The target was a carboxypeptidase regulatory-like domain-containing protein from Planctomycetaceae, and the binder was a nanobody (VHH).

Target sequence: MNVGVCCLFLLGCGTDSTGPERFVLSGQVLHNGQPVPAGQVILMPDTAKGNQGPGAVGTIENGRWHTDPNKGPVSGPHIAMLNGYASTEATVPGGDPPMLFTEFKTEVDVTADASDVDFDVNVKGK

Starting nanobody: QVQLQESGGGLVQPGGSLRLSCAASGFSIQYFNMSWVRQAPEKGLEWVSTIDPFDGSTYYKDSVKGRFTVSRDNAKNTLYLQMNSLKPEDAAQYYCARPRYLDWPTRDPELLLRGQGTQVTVSS

In silico complex, binder last:
Amino acid sequence: MNVGVCCLFLLGCGTDSTGPERFVLSGQVLHNGQPVPAGQVILMPDTAKGNQGPGAVGTIENGRWHTDPNKGPVSGPHIAMLNGYASTEATVPGGDPPMLFTEFKTEVDVTADASDVDFDVNVKGK
Amino acid sequence: QVQLQESGGGLVQPGGSLRLSCAASGFSIQYFNMSWVRQAPEKGLEWVSTIDPFDGSTYYKDSVKGRFTVSRDNAKNTLYLQMNSLKPEDAAQYYCARPRYLDWPTRDPELLLRGQGTQVTVSS
């Protein structure tokens, strides 16, 4: 009799991820002092500083961003690249939203889960 | 301004090869799920191939696996599709595509931003 084997093994297997530990990050995103309505944060391990591993993506909504559950960054130095939108409605059908900025880059060092990973994007708007 | 410019299409005999190129501007291809999609006459858009920006994994429609290879040159901001052992059913307008920012992870051809395309014709 395989009593409770599937459920117990699945619960145990859920904690046995084969990849490196991933962290949950969130924070504020401002553009020239104003909350960024929508956008994305891309986190790439900084290979120039000896980091490696998978990248991570988070979503900006209403001036705050959050990594996807279980898809956060590994530890160590990262390059964060941000794209910000003025709204979620495309400027033309099938196109991109109105961009406030694209490919803003900054450094982030990931050491733990954190909810105060803030970005201040001080660049001229488009 | 975001632009995608496909080139390299043409007329080829069955069993032949073509290499398509897509020069991108206004964004960096290294941060996107970049895709090739195609449209045959009187048919809908069909997904062909995608390259993942983070780990470089490549994905293919079953009917092109082993014959087509997607690749990229991030320094040139250019996406490629090497097409070998071409068949008449591969004849189509081929488009280089990326997700719109709103639909980041998608490979659904209807949700991708595409260039003008390049025509591939396969005839004996």

The site combined strands with neighboring loops. The target's strands carried nonpolar side chains (I42, M44, V57, M81) alongside polar and charged ones (Q40, N83, Y85, E103, K105), while its loops supplied G55 and much of the stretch from S87 to M99. Residues are numbered sequentially along each chain, not by an antibody scheme.

All structures and binding changes here came from computation, not from experiment. Each variant was made from the best design so far, the incumbent, and compared with it.

## Variant 1: S28->Y

Binder S28, in CDR1, hydrogen-bonded to target E103, through both side-chain and backbone interactions. With S28->Y, predicted affinity fell steeply, and the starting design stayed in place. The variant could not be placed reliably on the target. A tyrosine probably held its hydroxyl too far out to replace that of serine, and its ring may have crowded the site.

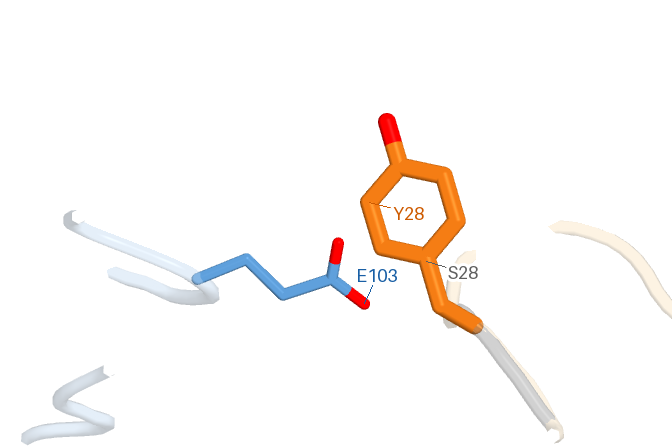
S28->Y laid onto the earlier pose near target E103, with the old side chain in gray, the new one in orange and the target in blue. These views use one predicted model apiece and draw its polar contacts as dashes; the description keeps to bonds found in a majority of the models.

## Variant 2: S28->T + F54->L

This variant changed both S28, the partner of target E103, and CDR2 residue F54, which lay against target I42, M44 and G55. It ranked higher and became the incumbent.

T28 kept the hydrogen bonding to E103. L54 settled against target G55, A56 and V57, and its backbone bonded to the backbone of G55. Leucine may have let the main chains approach more closely, although this comparison could not divide the credit between the changes.

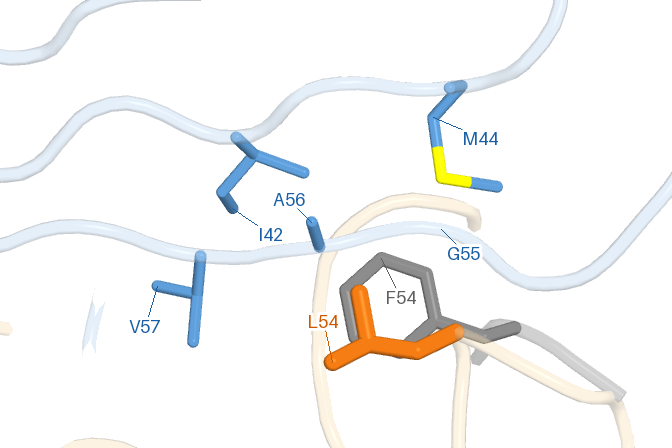
F54->L with target I42, M44, G55, A56 and V57.

## Variant 3: Y101->Q

In CDR3, Y101 rested against target N83, Y85, D96, P97 and M99, with backbone hydrogen bonds to Y85 and D96. The modelled interaction got weaker with Y101->Q, and the change was dropped. No dependable binding geometry emerged. Flexible, polar glutamine was presumably a poor substitute for a broad ring lying among tyrosine, proline and methionine.

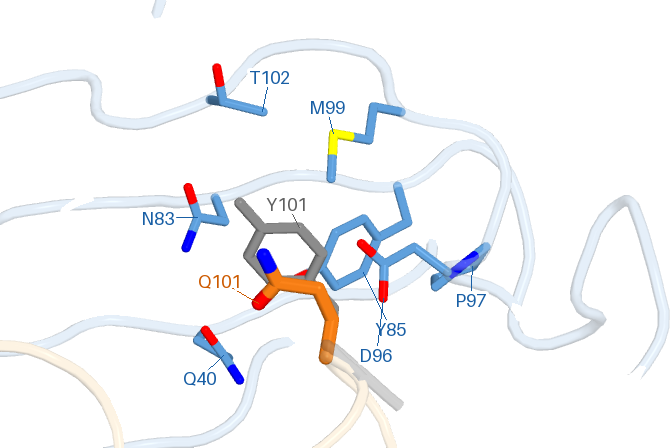
Y101->Q with target Q40, N83, Y85, D96, P97, M99 and T102.

## Variant 4: Y31->F

Y31->F removed the hydroxyl from a CDR1 ring that sat on target I42, M44, M81 and K105. Predicted affinity was essentially unchanged, so the incumbent kept Y31. Phenylalanine touched the same residues, which suggested that the ring did the work on this largely nonpolar patch.

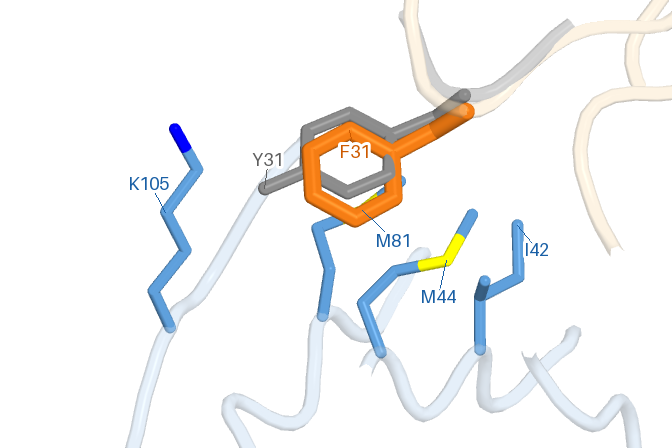
Y31->F with target I42, M44, M81 and K105.

## Variant 5: W104->E

CDR3 residue W104 covered target I42 and V57. W104->E was computed to be highly unfavorable and was discarded. There was no trustworthy pose to inspect, but a likely cause was the exchange of a large nonpolar surface for a carboxylate, which is costly to bury against aliphatic side chains.

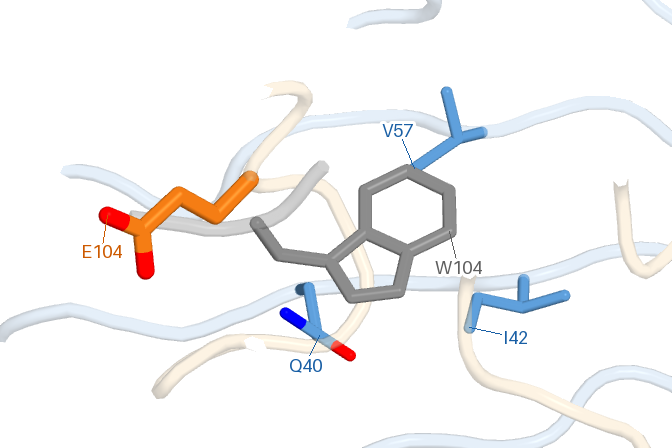
W104->E laid onto the earlier pose, with target Q40, I42 and V57.

## Variant 6: T28->Y

Binder T28 held the hydrogen bonds to target E103. T28->Y ranked far lower, and threonine stayed. As with tyrosine in the starting design, the complex had no reliable arrangement. Serine and threonine both carry a hydroxyl close to the backbone, and that short reach seemed to be what E103 required here.

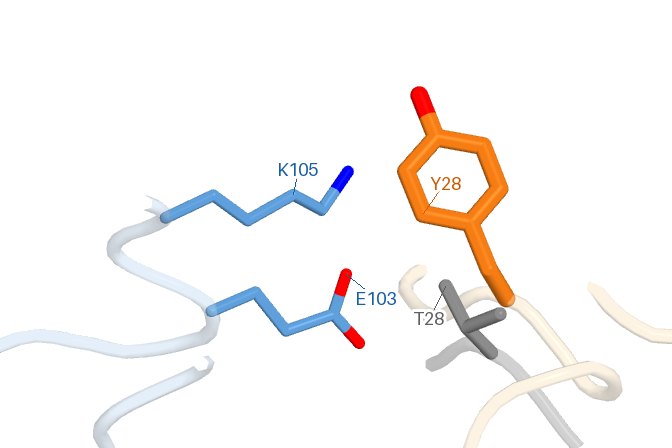
T28->Y with target E103 and K105.

## Variant 7: W104->R

W104->R put a long, positively charged side chain where the binder's indole met target I42 and V57. Predicted affinity fell, and W104 was retained.

Arginine found no lasting partner, the binder shifted, and binder Y101 lost its backbone hydrogen bond to target Y85. Since both charges had fared poorly at this position, the loss of hydrophobic cover was the simplest explanation.

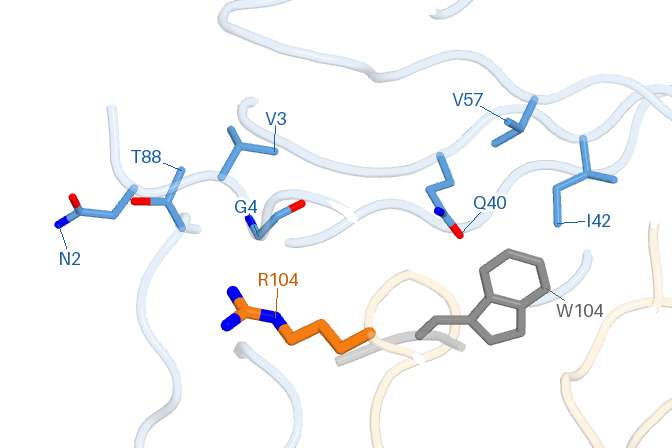
W104->R with nearby target residues, including Q40, I42, V57 and T88.

## Variant 8: F32->Y

F32->Y added a hydroxyl to a CDR1 ring that had no consistent contact with the target. The modelled interaction got much stronger, making this variant the incumbent.

Y32 hydrogen-bonded to target N83 and E103. The phenylalanine had probably pointed toward these polar residues already, with nothing to offer them. A tyrosine hydroxyl can both donate and accept hydrogen bonds, so it could engage them with little change in shape.

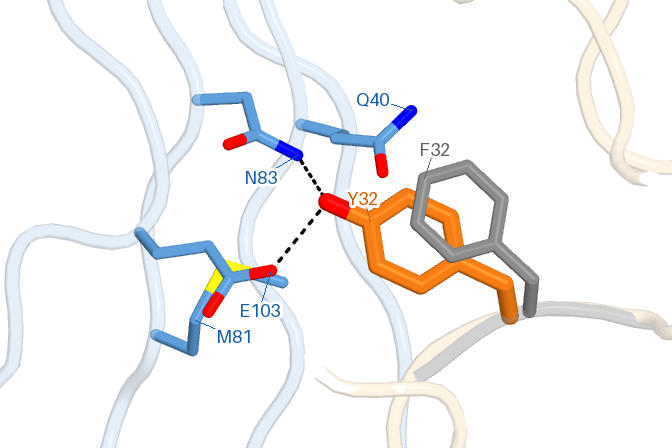
F32->Y with target Q40, M81, N83 and E103.

## Variant 9: Y31->Q

Y31->Q replaced the binder ring lying on target I42, M44, M81 and K105 with an amide. A large drop in predicted affinity followed, and the incumbent stood. The binding mode became uncertain. Given that phenylalanine had been tolerated, the likely loss was ring packing against the methionines and isoleucine.

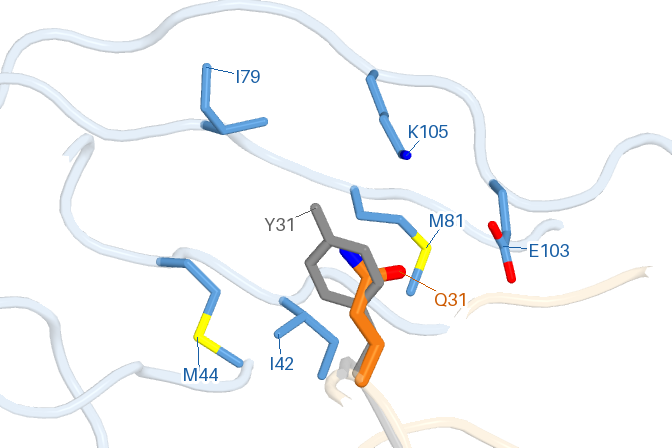
Y31->Q laid onto the earlier pose, with target I42, M44, I79, M81, E103 and K105.

## Variant 10: R98->N

R98, in CDR3, formed a salt bridge with target D96. The R98->N variant ranked much lower and was set aside.

The short, neutral asparagine made no persistent contact, and the pose moved. Binder R100 left target G94 and G95 and gained a backbone hydrogen bond to target Q40, while binder Y101 lost its backbone bond to D96. The salt bridge therefore appeared to help hold CDR3 in register with the target loop.

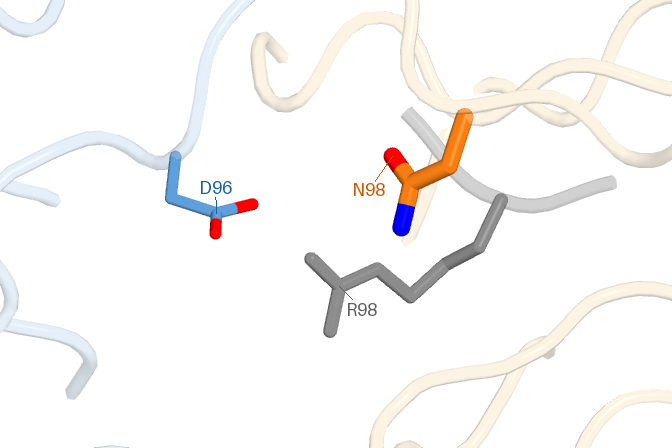
R98->N with target D96.

## Variant 11: L54->V

L54->V shortened the CDR2 residue that lay along target G55, A56 and V57 and bonded to the G55 backbone. The change was computed to be strongly unfavorable, so leucine remained.

V54 instead touched target M44, P45, P54 and G55, without the backbone bond, and binder Y31 lost contact with target I42. Valine branches right beside the main chain and perhaps could not fit as leucine had. Hydrophobicity alone did not seem sufficient.

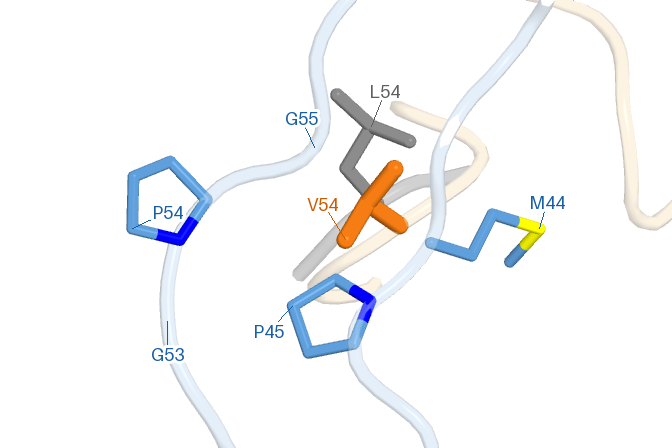
L54->V with the old binder laid onto the new pose, near target M44, P45, G53, P54 and G55.

## Variant 12: Q30->V

CDR1 residue Q30 only grazed target M44. With Q30->V the modelled interaction got weaker, and the change was not kept. Valine had no stable contact with the target, but so little was lost that the contacts did not explain the result.

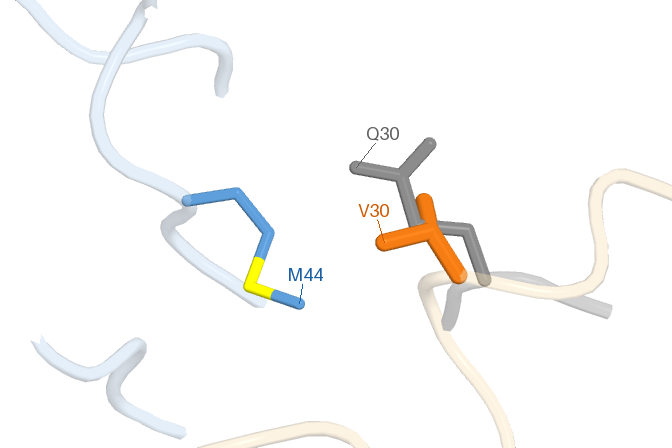
Q30->V with target M44.

## Variant 13: F27->L

F27->L altered a CDR1 residue that made only marginal contact with target E103. Predicted affinity rose, and the variant took over as incumbent. L27 was just as peripheral, so its contacts gave no explanation. An effect on the shape of CDR1, next to T28, was possible but unproven.

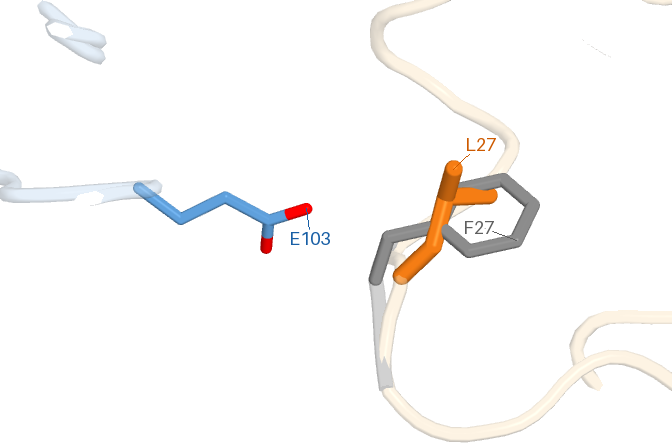
F27->L with target E103.

## Variant 14: Y32->A

Binder Y32 was hydrogen-bonded to target N83 and E103. Y32->A ranked lower, leaving the incumbent unchanged. Alanine made no steady contact, and binder L102 also lost its packing against target A90. This fitted the idea that position 32 needed a hydroxyl held far enough out to reach its polar partners.

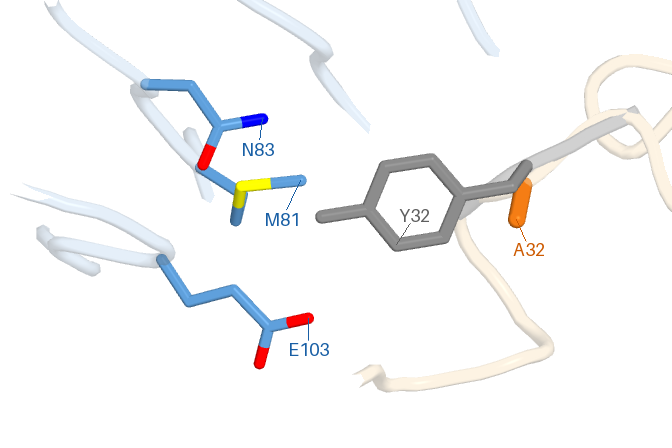
Y32->A with target M81, N83 and E103.

## Variant 15: Y101->T

In this incumbent, Y101 lay against target Y85, D96, P97 and M99 and had backbone hydrogen bonds to Q40, Y85 and D96. Y101->T was computed to be unfavorable and was not carried forward.

T101 kept the backbone bonds to Q40 and D96, touched Q40 and Y85, and hydrogen-bonded to Y85, but it no longer reached P97 or M99. Binder L102 lost contact with target Y85 and A90. Binder Y31 gained a hydrogen bond to target K105, and binder L113 met target G95, but these additions apparently could not repay the lost packing.

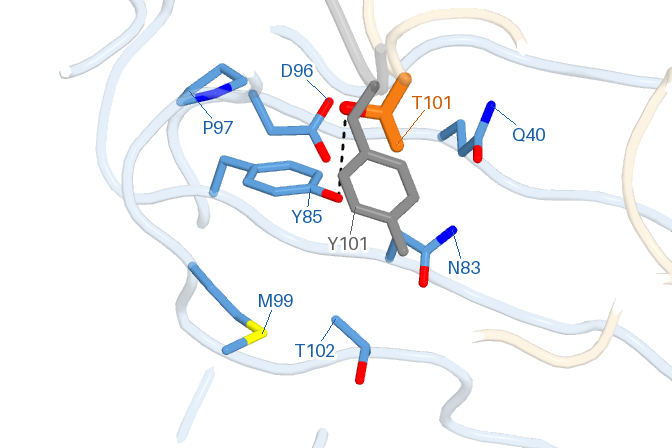
Y101->T with target Q40, N83, Y85, D96, P97, M99 and T102.

## Variant 16: Y31->P

Y31->P put proline in place of the binder ring that covered target I42, M44, M81 and K105. The modelled interaction became far weaker, and Y31 stayed. No convincing pose was found. Like glutamine, proline lacked an aromatic face, and its constrained backbone may also have distorted CDR1.

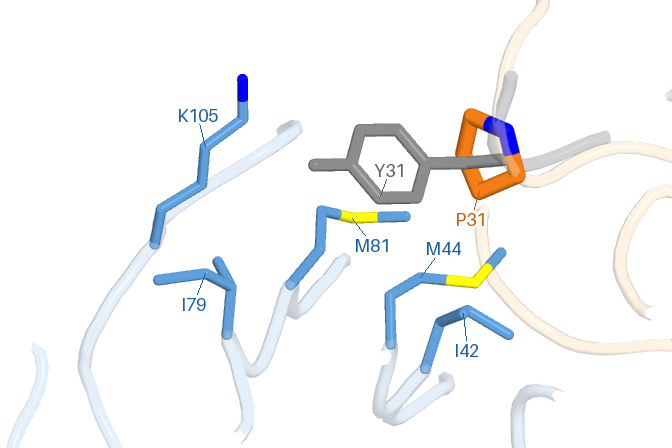
Y31->P laid onto the earlier pose, with target I42, M44, I79, M81 and K105.

## Variant 17: L54->F

L54->F restored the starting residue where binder L54 contacted target G55, A56 and V57 and paired with the G55 backbone. Predicted affinity fell sharply, and leucine was kept.

F54 still touched those residues, as well as target I42, but the backbone hydrogen bond was gone. The bulkier ring probably held the main chains apart. This variant isolated position 54 and supported a role for leucine in the earlier paired gain, while the separate value of S28->T remained unknown.

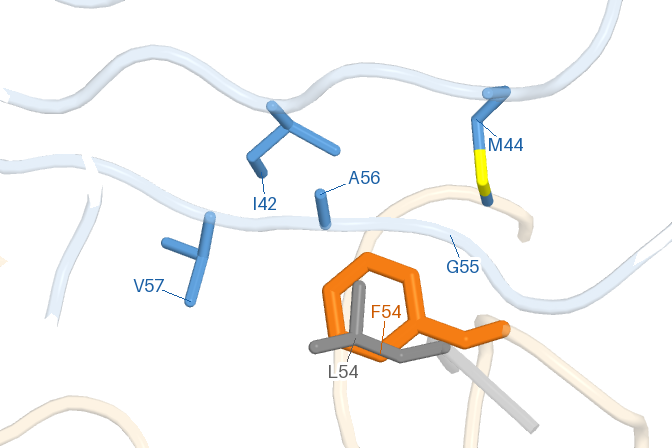
L54->F with target I42, M44, G55, A56 and V57.

## The best design and what the predictions favored

The best design was variant 13, which carried F27->L + S28->T + F32->Y + F54->L. It ranked far higher than the start, and its interface was predicted with confidence.

Final nanobody: QVQLQESGGGLVQPGGSLRLSCAASGLTIQYYNMSWVRQAPEKGLEWVSTIDPLDGSTYYKDSVKGRFTVSRDNAKNTLYLQMNSLKPEDAAQYYCARPRYLDWPTRDPELLLRGQGTQVTVSS

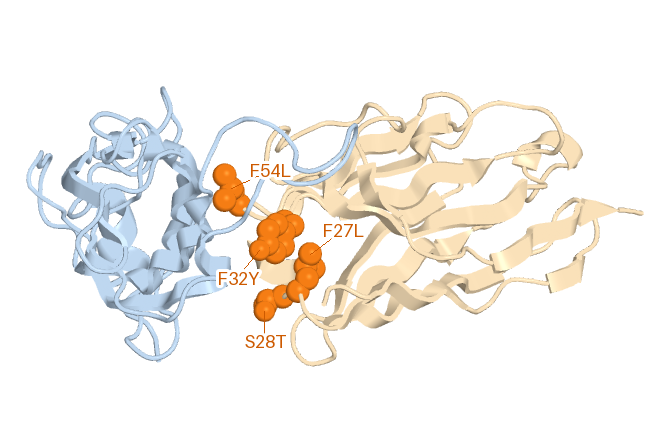
The final complex, with the target in pale blue, the binder in pale orange and the side chains that differ from the start as orange spheres.

In CDR1, the predictions favored a small hydroxyl residue at 28 for target E103, an aromatic ring at 31 for the patch around target M44 and M81, and tyrosine at 32 for target N83 and E103. The tyrosine hydroxyl was dispensable at 31 but valuable at 32. Leucine was preferred to phenylalanine at 27, and glutamine to valine at 30, for reasons the contacts left open. In CDR2, position 54 did best with leucine, the only residue tried there that made the backbone bond to target G55.

In CDR3, the predictions favored arginine at 98 for target D96, tyrosine at 101 against target Y85 and the adjoining loop, and tryptophan at 104 over target I42 and V57. Binder R100 and L102 also lay against that loop but were never varied. The changes to avoid were a bulky ring at 28, nonaromatic replacements at 31, 32 or 101, valine or phenylalanine at 54, loss of the salt bridge at 98, and a charge of either sign at 104.